Researcher: The target is a DUF6894 family protein from Mesorhizobium, possibly one domain of it: MPRFFFDLADDGEIHPDTEGVDLPTLESVENEATRALLEIVKDQKSHGFREVAFRVRDQASQLFVVKVTFELSREVRDG

The starting binder is a nanobody, numbered sequentially rather than by an antibody scheme: QVQLVESGGGLVQAGGSLRLSCAASGFTISTWTSHWYRQAPGKEREWVAAIVGSGGDTHYADSVKGRFTISRDNAKNTVYLQMNSLKPEDTAVYYCNVYYLGPGYSQKNYWGQGTQVTVSS

In silico complex, binder last:
């Protein structure tokens, strides 16, 4: 079963995945990366803008990137 | 202290059933990907089944599909492998493995000690 590595970029902080995990399909890899990324965003307070990404690779090559960008923009109103 | 403890192995006649348990302590497995692996004497360790952290999707090696069922009981913090219609070829030490992909900067990967399953003709 293939092994995949989920390198995390969290607002410029890089967290390499040195162990990896065996997952049976690319669909399960995509779903796990997405779930974990959203969990990471939910677990920390956001301060207007935050960008968190997994760069997913196997033993040979980088396969894809999944990214969550959170942005809180306030509109100025006269009132 | 993180720990995984497998149990439920034993000797069973071909055609019989066993349920293996992998009890986790020191962490919560509900969002973790869990695997069962097995290693027969003189062979490489092989993957048997997975329950993926997200949504609990299950996957099986072709050799066990339709006979084995992986499941997770979050209240008991335990992963199970229900093995039905056992064959002598299923004889092996069965290992539980769990992996966490989530908050923090460290990835977590834990293995149990293994439990012996022996299927007699």
């Amino acid at each position: 079963m293939p092994r995949f590595f989920f390198d995390l970029a969290d607002d410029g902080e890089i967290h390499p995945d040195t162990e990896g995990v065996d997952l049976p399909t690319l669909e399960s890899v995509e779903n796990e990366a997405t779930r974990a990324l959203l969990e990471i965003v939910k677990d920390q307070k956001s301060h207007g803008f935050r960008e968190v990404a997994f760069r997913v690779r196997d033993q040979a090559s980088q396969l894809f990137v999944v990214k969550v960008t959170f942005e809180l923009s306030r509109e100025v109103r006269d009132g | 202290q993180v720990q995984l403890v497998e149990s439920g192995g034993g000797l069973v006649q071909a055609g019989g059933s066993l349920r293996l348990s992998c009890a986790a302590s020191g962490f919560t497995i509900s969002t973790w990907t869990s695997h069962w692996y097995r290693q027969a004497p003189g062979k490489e360790r092989e993957w048997v089944a997975a329950i993926v952290g997200s949504g609990g999707d299950t996957h099986y090696a072709d050799s066990v599909k339709g006979r084995f069922t992986i499941s997770r009981d979050n209240a008991k913090n335990t992963v199970y492998l229900q093995m039905n219609s056992l064959k002598p070829e299923d004889t092996a030490v069965y290992y539980c493995n769990v992996y966490y992909l989530g908050p923090g900067y460290s990835q977590k990967n834990y293995w149990g000690q293994g439990t012996q399953v022996t299927v007699s003709s």

Where does it sit?

Modeller: On a helix spanning target Glu32 to Asp43, nearby strand residues such as Phe6, and a loop around Asp22. The nanobody uses all three binding loops, CDR1 to CDR3, plus some framework. All structures and binding effects here are computed, with no experimental test. Each variant is compared with the best design so far, the template.

Researcher: What about Leu101Ser/Tyr105Arg in CDR3? Leu101 touches target Phe6, Ala36 and Phe54, and Tyr105 rests on His15.

Modeller: The modelled interaction gets weaker, with no reliable pose. Serine may suit that hydrophobic patch poorly, though neither edit is isolated.

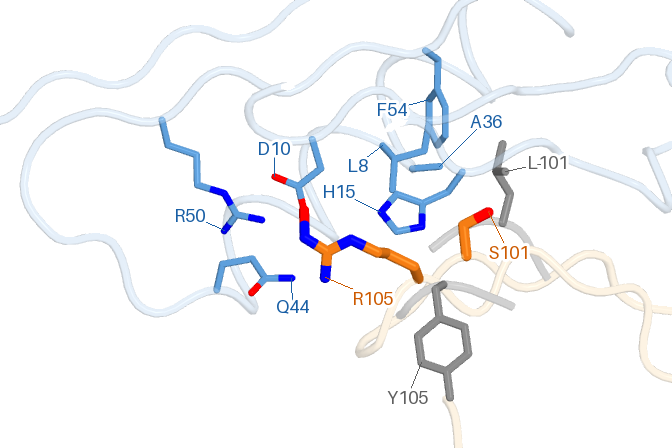
Leu101Ser/Tyr105Arg, with old side chains gray, new ones orange, and target residues including His15, Ala36 and Phe54 blue. Throughout, dashed lines are the polar contacts of just the one model drawn; some don't hold up in repeat predictions, and the text doesn't count them.

Researcher: And Val52Ile/Tyr100Arg/Gly102Trp? Val52 in CDR2 touches target Glu32, Tyr100 has no steady partner, and Gly102 grazes Ala36 and Ile40.

Modeller: This is computed to be favorable and becomes the template. Trp102 lies against target Leu8, Glu39, Ile40, Asp43 and Gln44, hydrogen-bonding to Asp43, while binder Pro103 loses its contacts. Ile52 meets target Pro24, and Arg100 stays free. The large indole plausibly covers surface that glycine leaves bare, but the credit belongs to the set.

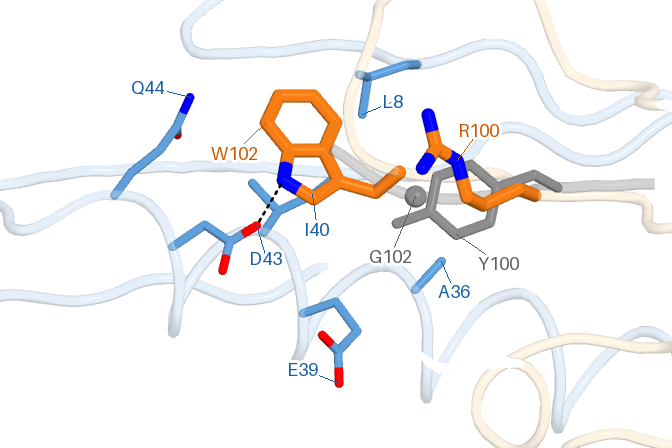
Gly102Trp/Tyr100Arg with target Leu8, Glu39, Ile40 and Asp43.

Researcher: What of Ser54Asn/Trp102Tyr/Tyr105Thr? Ser54 in CDR2 skims the helix that Trp102 covers. Tyr105 now touches target Leu8 and His15 and hydrogen-bonds to Asp10.

Modeller: It is computed to be unfavorable, and its placement is uncertain. Shrinking both aromatic residues may cost packing.

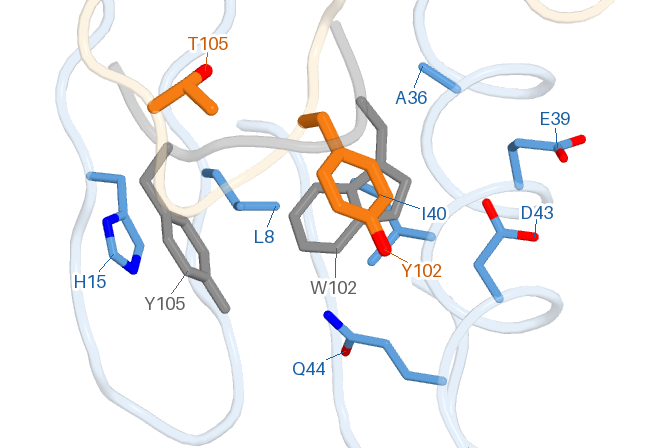
Trp102Tyr/Tyr105Thr with target Leu8, His15 and Ile40.

Researcher: And Gly53Ser/Leu101Arg/Tyr105Phe? Gly53 brushes target Glu32 and Arg35, Leu101 occupies the hydrophobic patch, and Tyr105 bonds to Asp10.

Modeller: The modelled interaction gets much weaker, leaving no dependable pose. Arginine probably brings charge into a nonpolar spot, and phenylalanine lacks tyrosine's hydrogen-bonding hydroxyl.

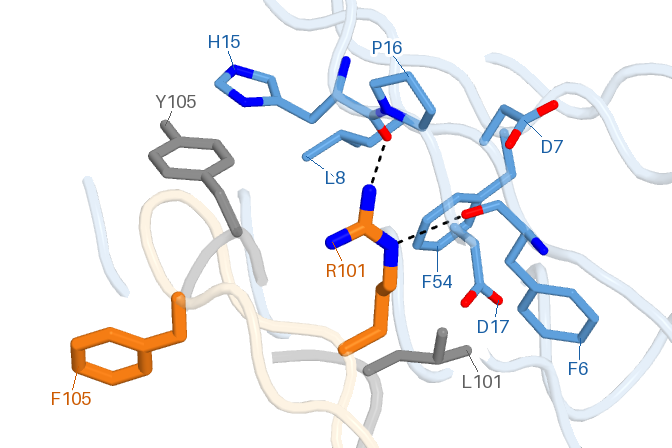
Leu101Arg/Tyr105Phe with target Phe6, His15 and Phe54.

Researcher: How does Tyr99Asp/Tyr105Phe/Ser106Met fare? Tyr99 touches target Phe6, Gly20 and Val21 and bonds to Asp17. Tyr105 is as before, and Ser106 grazes Glu19.

Modeller: The set is computed to be unfavorable, and no pose is trustworthy. Aspartate would forfeit the ring's packing and might repel target Asp17.

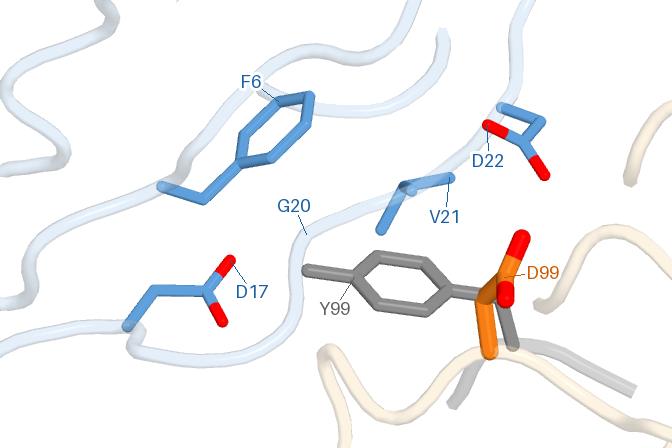
Tyr99Asp with target Phe6, Asp17 and Val21.

Researcher: What about Ser54Val/Tyr105Trp/Ser106Phe? Both serines hardly reach the target, while Tyr105 lies against its Leu8 and His15.

Modeller: The modelled interaction gets weaker. The added bulk may not fit, but there is no clear pose to check.

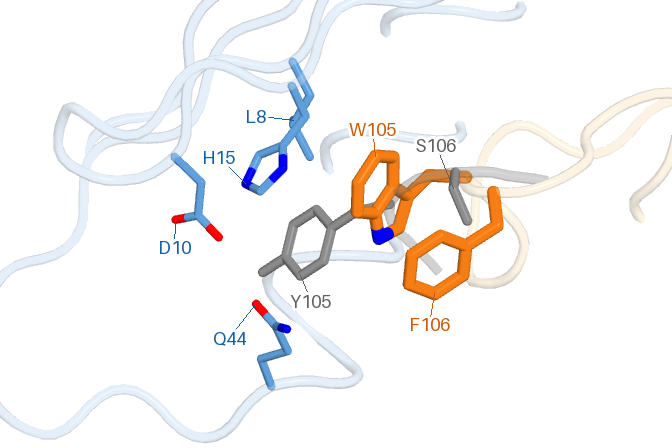
Tyr105Trp/Ser106Phe with target Leu8, Asp10, His15 and Gln44.

Researcher: And Trp102Gly/Tyr105Gly/Ser106Ala, replacing the rings on target Ile40 and His15 and the serine near Glu19?

Modeller: That is computed to be unfavorable. The nanobody shifts, Gly102 and Ala106 have no steady partners, and Gly105 only skims target Leu8 and Phe54. Lost aromatic packing seems to outweigh a new salt bridge from Arg100 to target Glu39.

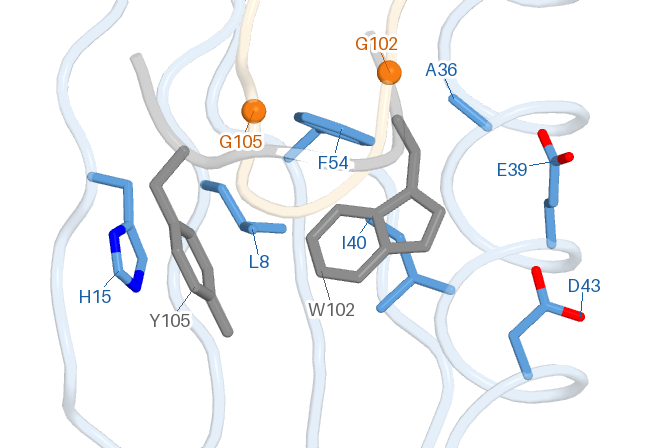
Trp102Gly/Tyr105Gly with target Leu8, His15, Ile40 and Phe54.

Researcher: What happens with Ile52Val/Tyr99His/Gln107Asp? Ile52 touches target Pro24, Tyr99 bonds to Asp17, and Gln107 brushes Glu19.

Modeller: The modelled interaction gets weaker, with the pose unresolved. One possible cause is aspartate's negative charge beside that acidic target loop.

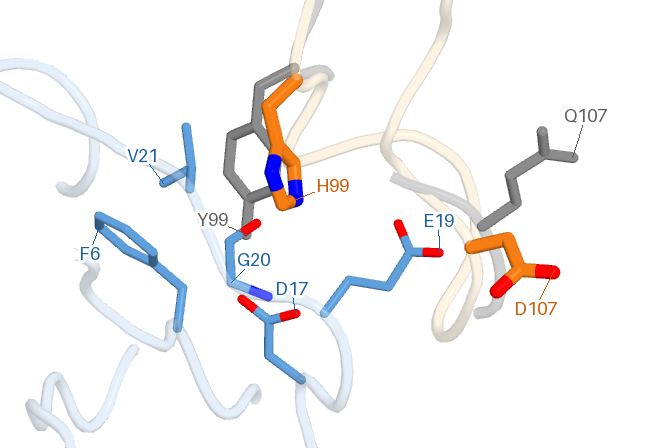
Tyr99His/Gln107Asp with target Phe6, Asp17 and Glu19.

Researcher: And Thr31Pro/Trp102Tyr/Asn109Gln? Thr31 in CDR1 touches target Glu39, and its backbone bonds to Arg35. Trp102 covers the helix, and Asn109 bonds to target Glu19 and Gly20.

Modeller: The modelled interaction is about unchanged, so the template stays. Pro31 and Tyr102 lack steady contacts, while Gln109 keeps the Gly20 bond. The pose shifts, bringing Tyr99 onto target Glu32 and Arg100 onto Arg35, which may compensate.

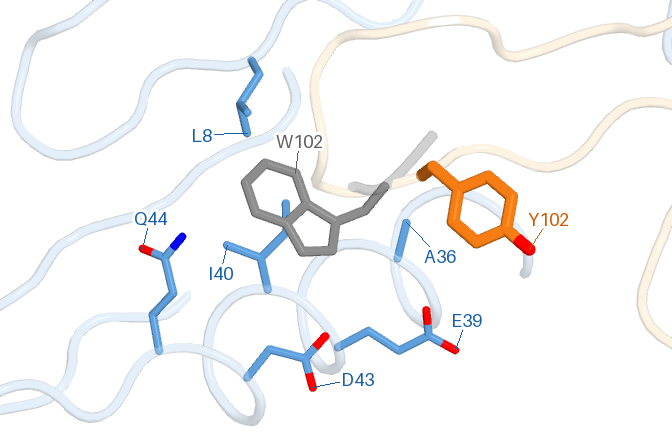
Trp102Tyr with target Leu8, Glu39, Ile40 and Asp43.

Researcher: What about Thr33Ile/Gln107Arg? Thr33 in CDR1 hydrogen-bonds to target Glu32, and Gln107 just reaches Glu19.

Modeller: The modelled interaction gets stronger, making this the template. Ile33 nestles against target Val21, Leu23 and Glu32. Arg107 bonds to the backbone of target Phe6 and His15 and lies along Phe6, Leu8 and Asp17. Either edit could help: isoleucine suits those nonpolar loop residues, while arginine offers reach and positive charge near an acid.

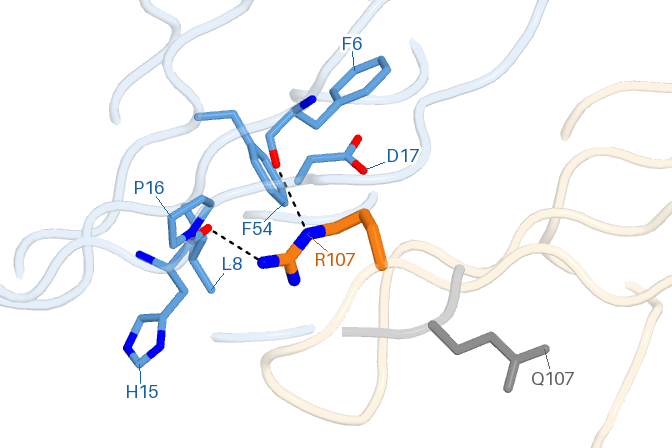
Gln107Arg with target Phe6, His15 and Asp17, the old binder overlaid on the new pose.

Researcher: And Ser54Ala/Tyr105Gly? Ser54 grazes target Arg35. Tyr105 touches Leu8, Asp10 and His15, bonding to Asp10 and Gln44.

Modeller: This is computed to be strongly unfavorable. Ala54 has no steady partner, Gly105 merely brushes target Leu8, and binder Thr31, Ile33 and Ile52 lose contacts too. The tyrosine may brace this version of the loop.

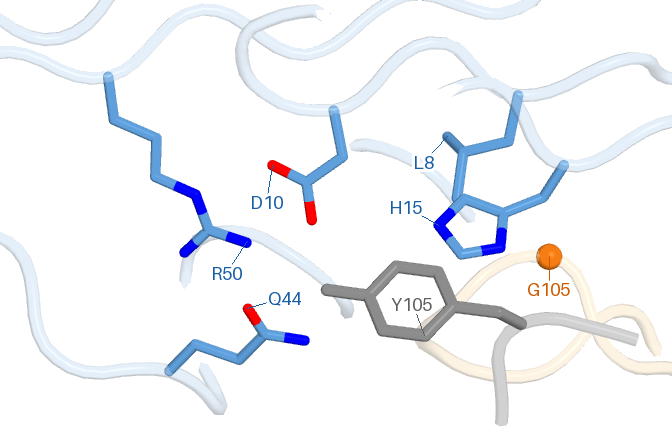
Tyr105Gly with target Leu8, Asp10, His15 and Gln44.

Researcher: How about Ser54Asn/Asn109Gly, changing the serine near target Arg35 and the asparagine bonded to Glu19 and Gly20?

Modeller: The modelled interaction gets weaker. Asn54 still only skims Arg35, and Gly109 keeps just its backbone bond to Glu19. Binder Trp102 and Tyr105 also lose contacts, suggesting a looser CDR3.

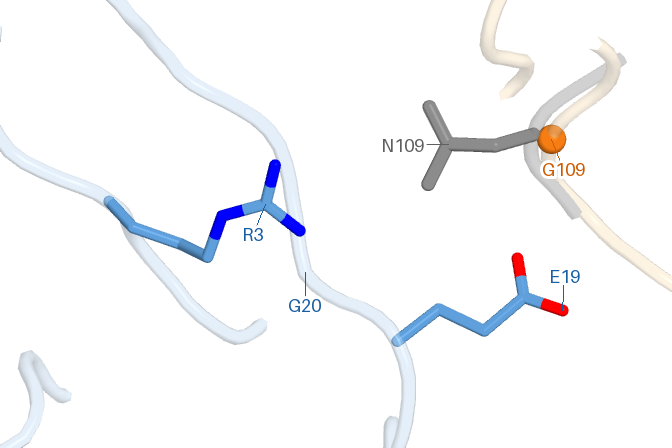
Asn109Gly with target Arg3, Glu19 and Gly20.

Researcher: And Thr31Gly/Tyr105Leu/Asn109Gly? Thr31's backbone bonds to target Arg35, Tyr105 to Asp10 and Gln44, and Asn109 to Glu19 and Gly20.

Modeller: The combination is computed to be unfavorable. Both glycines retain a backbone bond, but Leu105 finds no steady partner and Trp102 loses part of its helix contact. The missing side-chain hydrogen bonds probably contribute.

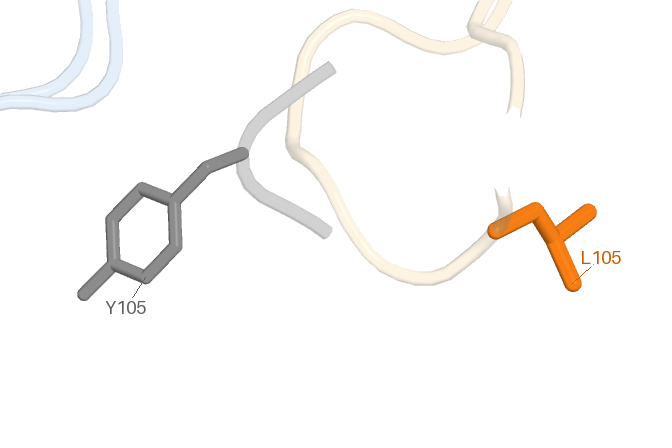
Tyr105Leu, the old binder overlaid on the new pose, with no target residue near enough to draw.

Researcher: What of Thr31Gln/Ser54Val? Thr31 has that backbone bond to target Arg35, which Ser54 brushes.

Modeller: The modelled interaction gets much weaker. Neither new residue holds a contact, and binder Ile33 and Ile52 lose some packing, although Arg100 pairs with target Glu39. The larger side chains may disturb how CDR1 and CDR2 sit.

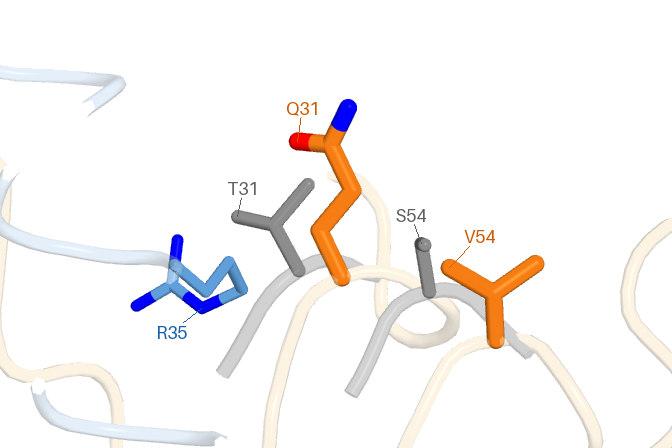
Thr31Gln/Ser54Val with target Arg35.

Researcher: And Pro103Ala/Gly104Ser/Tyr105Gly? Pro103 and Gly104 have no steady partners, while Tyr105 engages target Leu8, Asp10, His15 and Gln44.

Modeller: The modelled interaction gets much stronger, and this becomes the template. Ala103 stays free, and Ser104 and Gly105 only graze target Asp43. Leu101 gains a backbone bond to target Glu32, and Arg100 meets Arg35 despite their like charges, while Thr31, Ile33 and Ile52 lose contacts. These changes hardly explain the gain. Removing proline and relocating glycine may reshape CDR3, which could be why Tyr105Gly fares differently in this company.

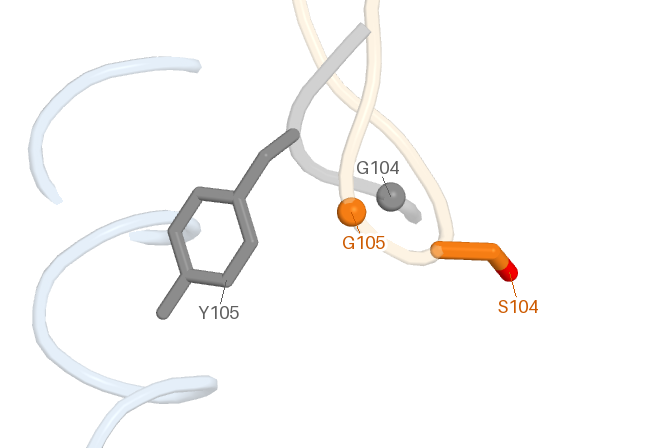
Tyr105Gly/Gly104Ser, the old binder overlaid on the new pose, with no target residue near enough to draw.

Researcher: What about Ala50Phe/Tyr99Leu/Gly105Tyr? Ala50 in CDR2 skims target Met1, Tyr99 touches Val21, and Gly105 grazes Asp43.

Modeller: It is computed to be strongly unfavorable. Phe50 reaches target Leu23 and Pro24, Leu99 keeps Val21, and Tyr105 regains Leu8, Asp10 and His15. However, the pose shifts, and Leu101 loses target Phe54 and its bond to Glu32. The added contacts may come at the expense of the central fit.

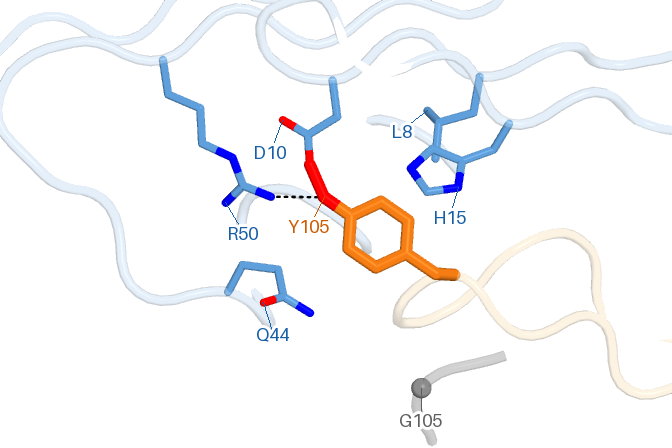
Gly105Tyr with target Leu8, Asp10 and His15, the old binder overlaid on the new pose.

Researcher: Which design is best overall?

Modeller: The one carrying Thr33Ile/Val52Ile/Tyr100Arg/Gly102Trp/Pro103Ala/Gly104Ser/Tyr105Gly/Gln107Arg. Its interface is confidently predicted, and its modelled interaction is much stronger than the starting design's: QVQLVESGGGLVQAGGSLRLSCAASGFTISTWISHWYRQAPGKEREWVAAIIGSGGDTHYADSVKGRFTISRDNAKNTVYLQMNSLKPEDTAVYYCNVYRLWASGSRKNYWGQGTQVTVSS

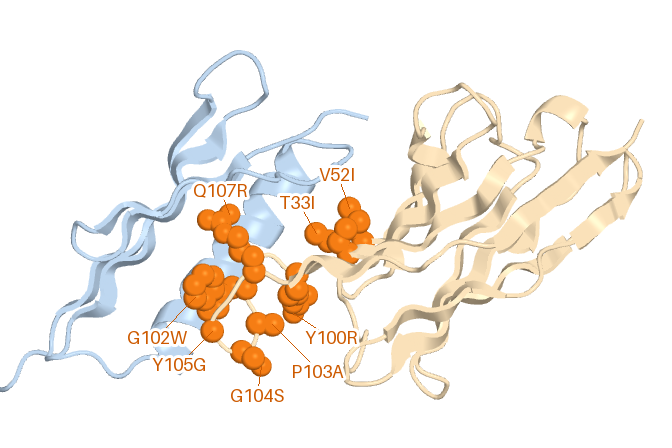
The final complex, with the target pale blue, the binder pale orange, and side chains that differ from the start as orange spheres.

Researcher: So what does this target want from a binder?

Modeller: The predictions favor a hydrophobic center, with Leu101 on target Phe6, Ala36 and Phe54, and Trp102 across Leu8 and the helix. Beside it, nonpolar Ile33, Ile52 and aromatic Tyr99 cover target Leu23, Pro24 and Val21 respectively.

The acidic loop suits hydrogen-bond donors and positive charge. Arg107 forms a salt bridge with target Asp17 and bonds to nearby backbone, Asn109 bonds to Glu19, and the unedited His35 and Tyr37 bond to Asp22. At binder positions 103 to 105, the predictions favor small residues, with alanine, serine and glycine introduced together.

They disfavor variants with polar or charged residues at binder position 101, aspartate at 99 or 107, glycine at 109, or replacements for Ser54. Since every variant combines edits, these preferences are inferences. Extra bulk deserves particular caution, because it can add contacts while the modelled interaction as a whole gets weaker.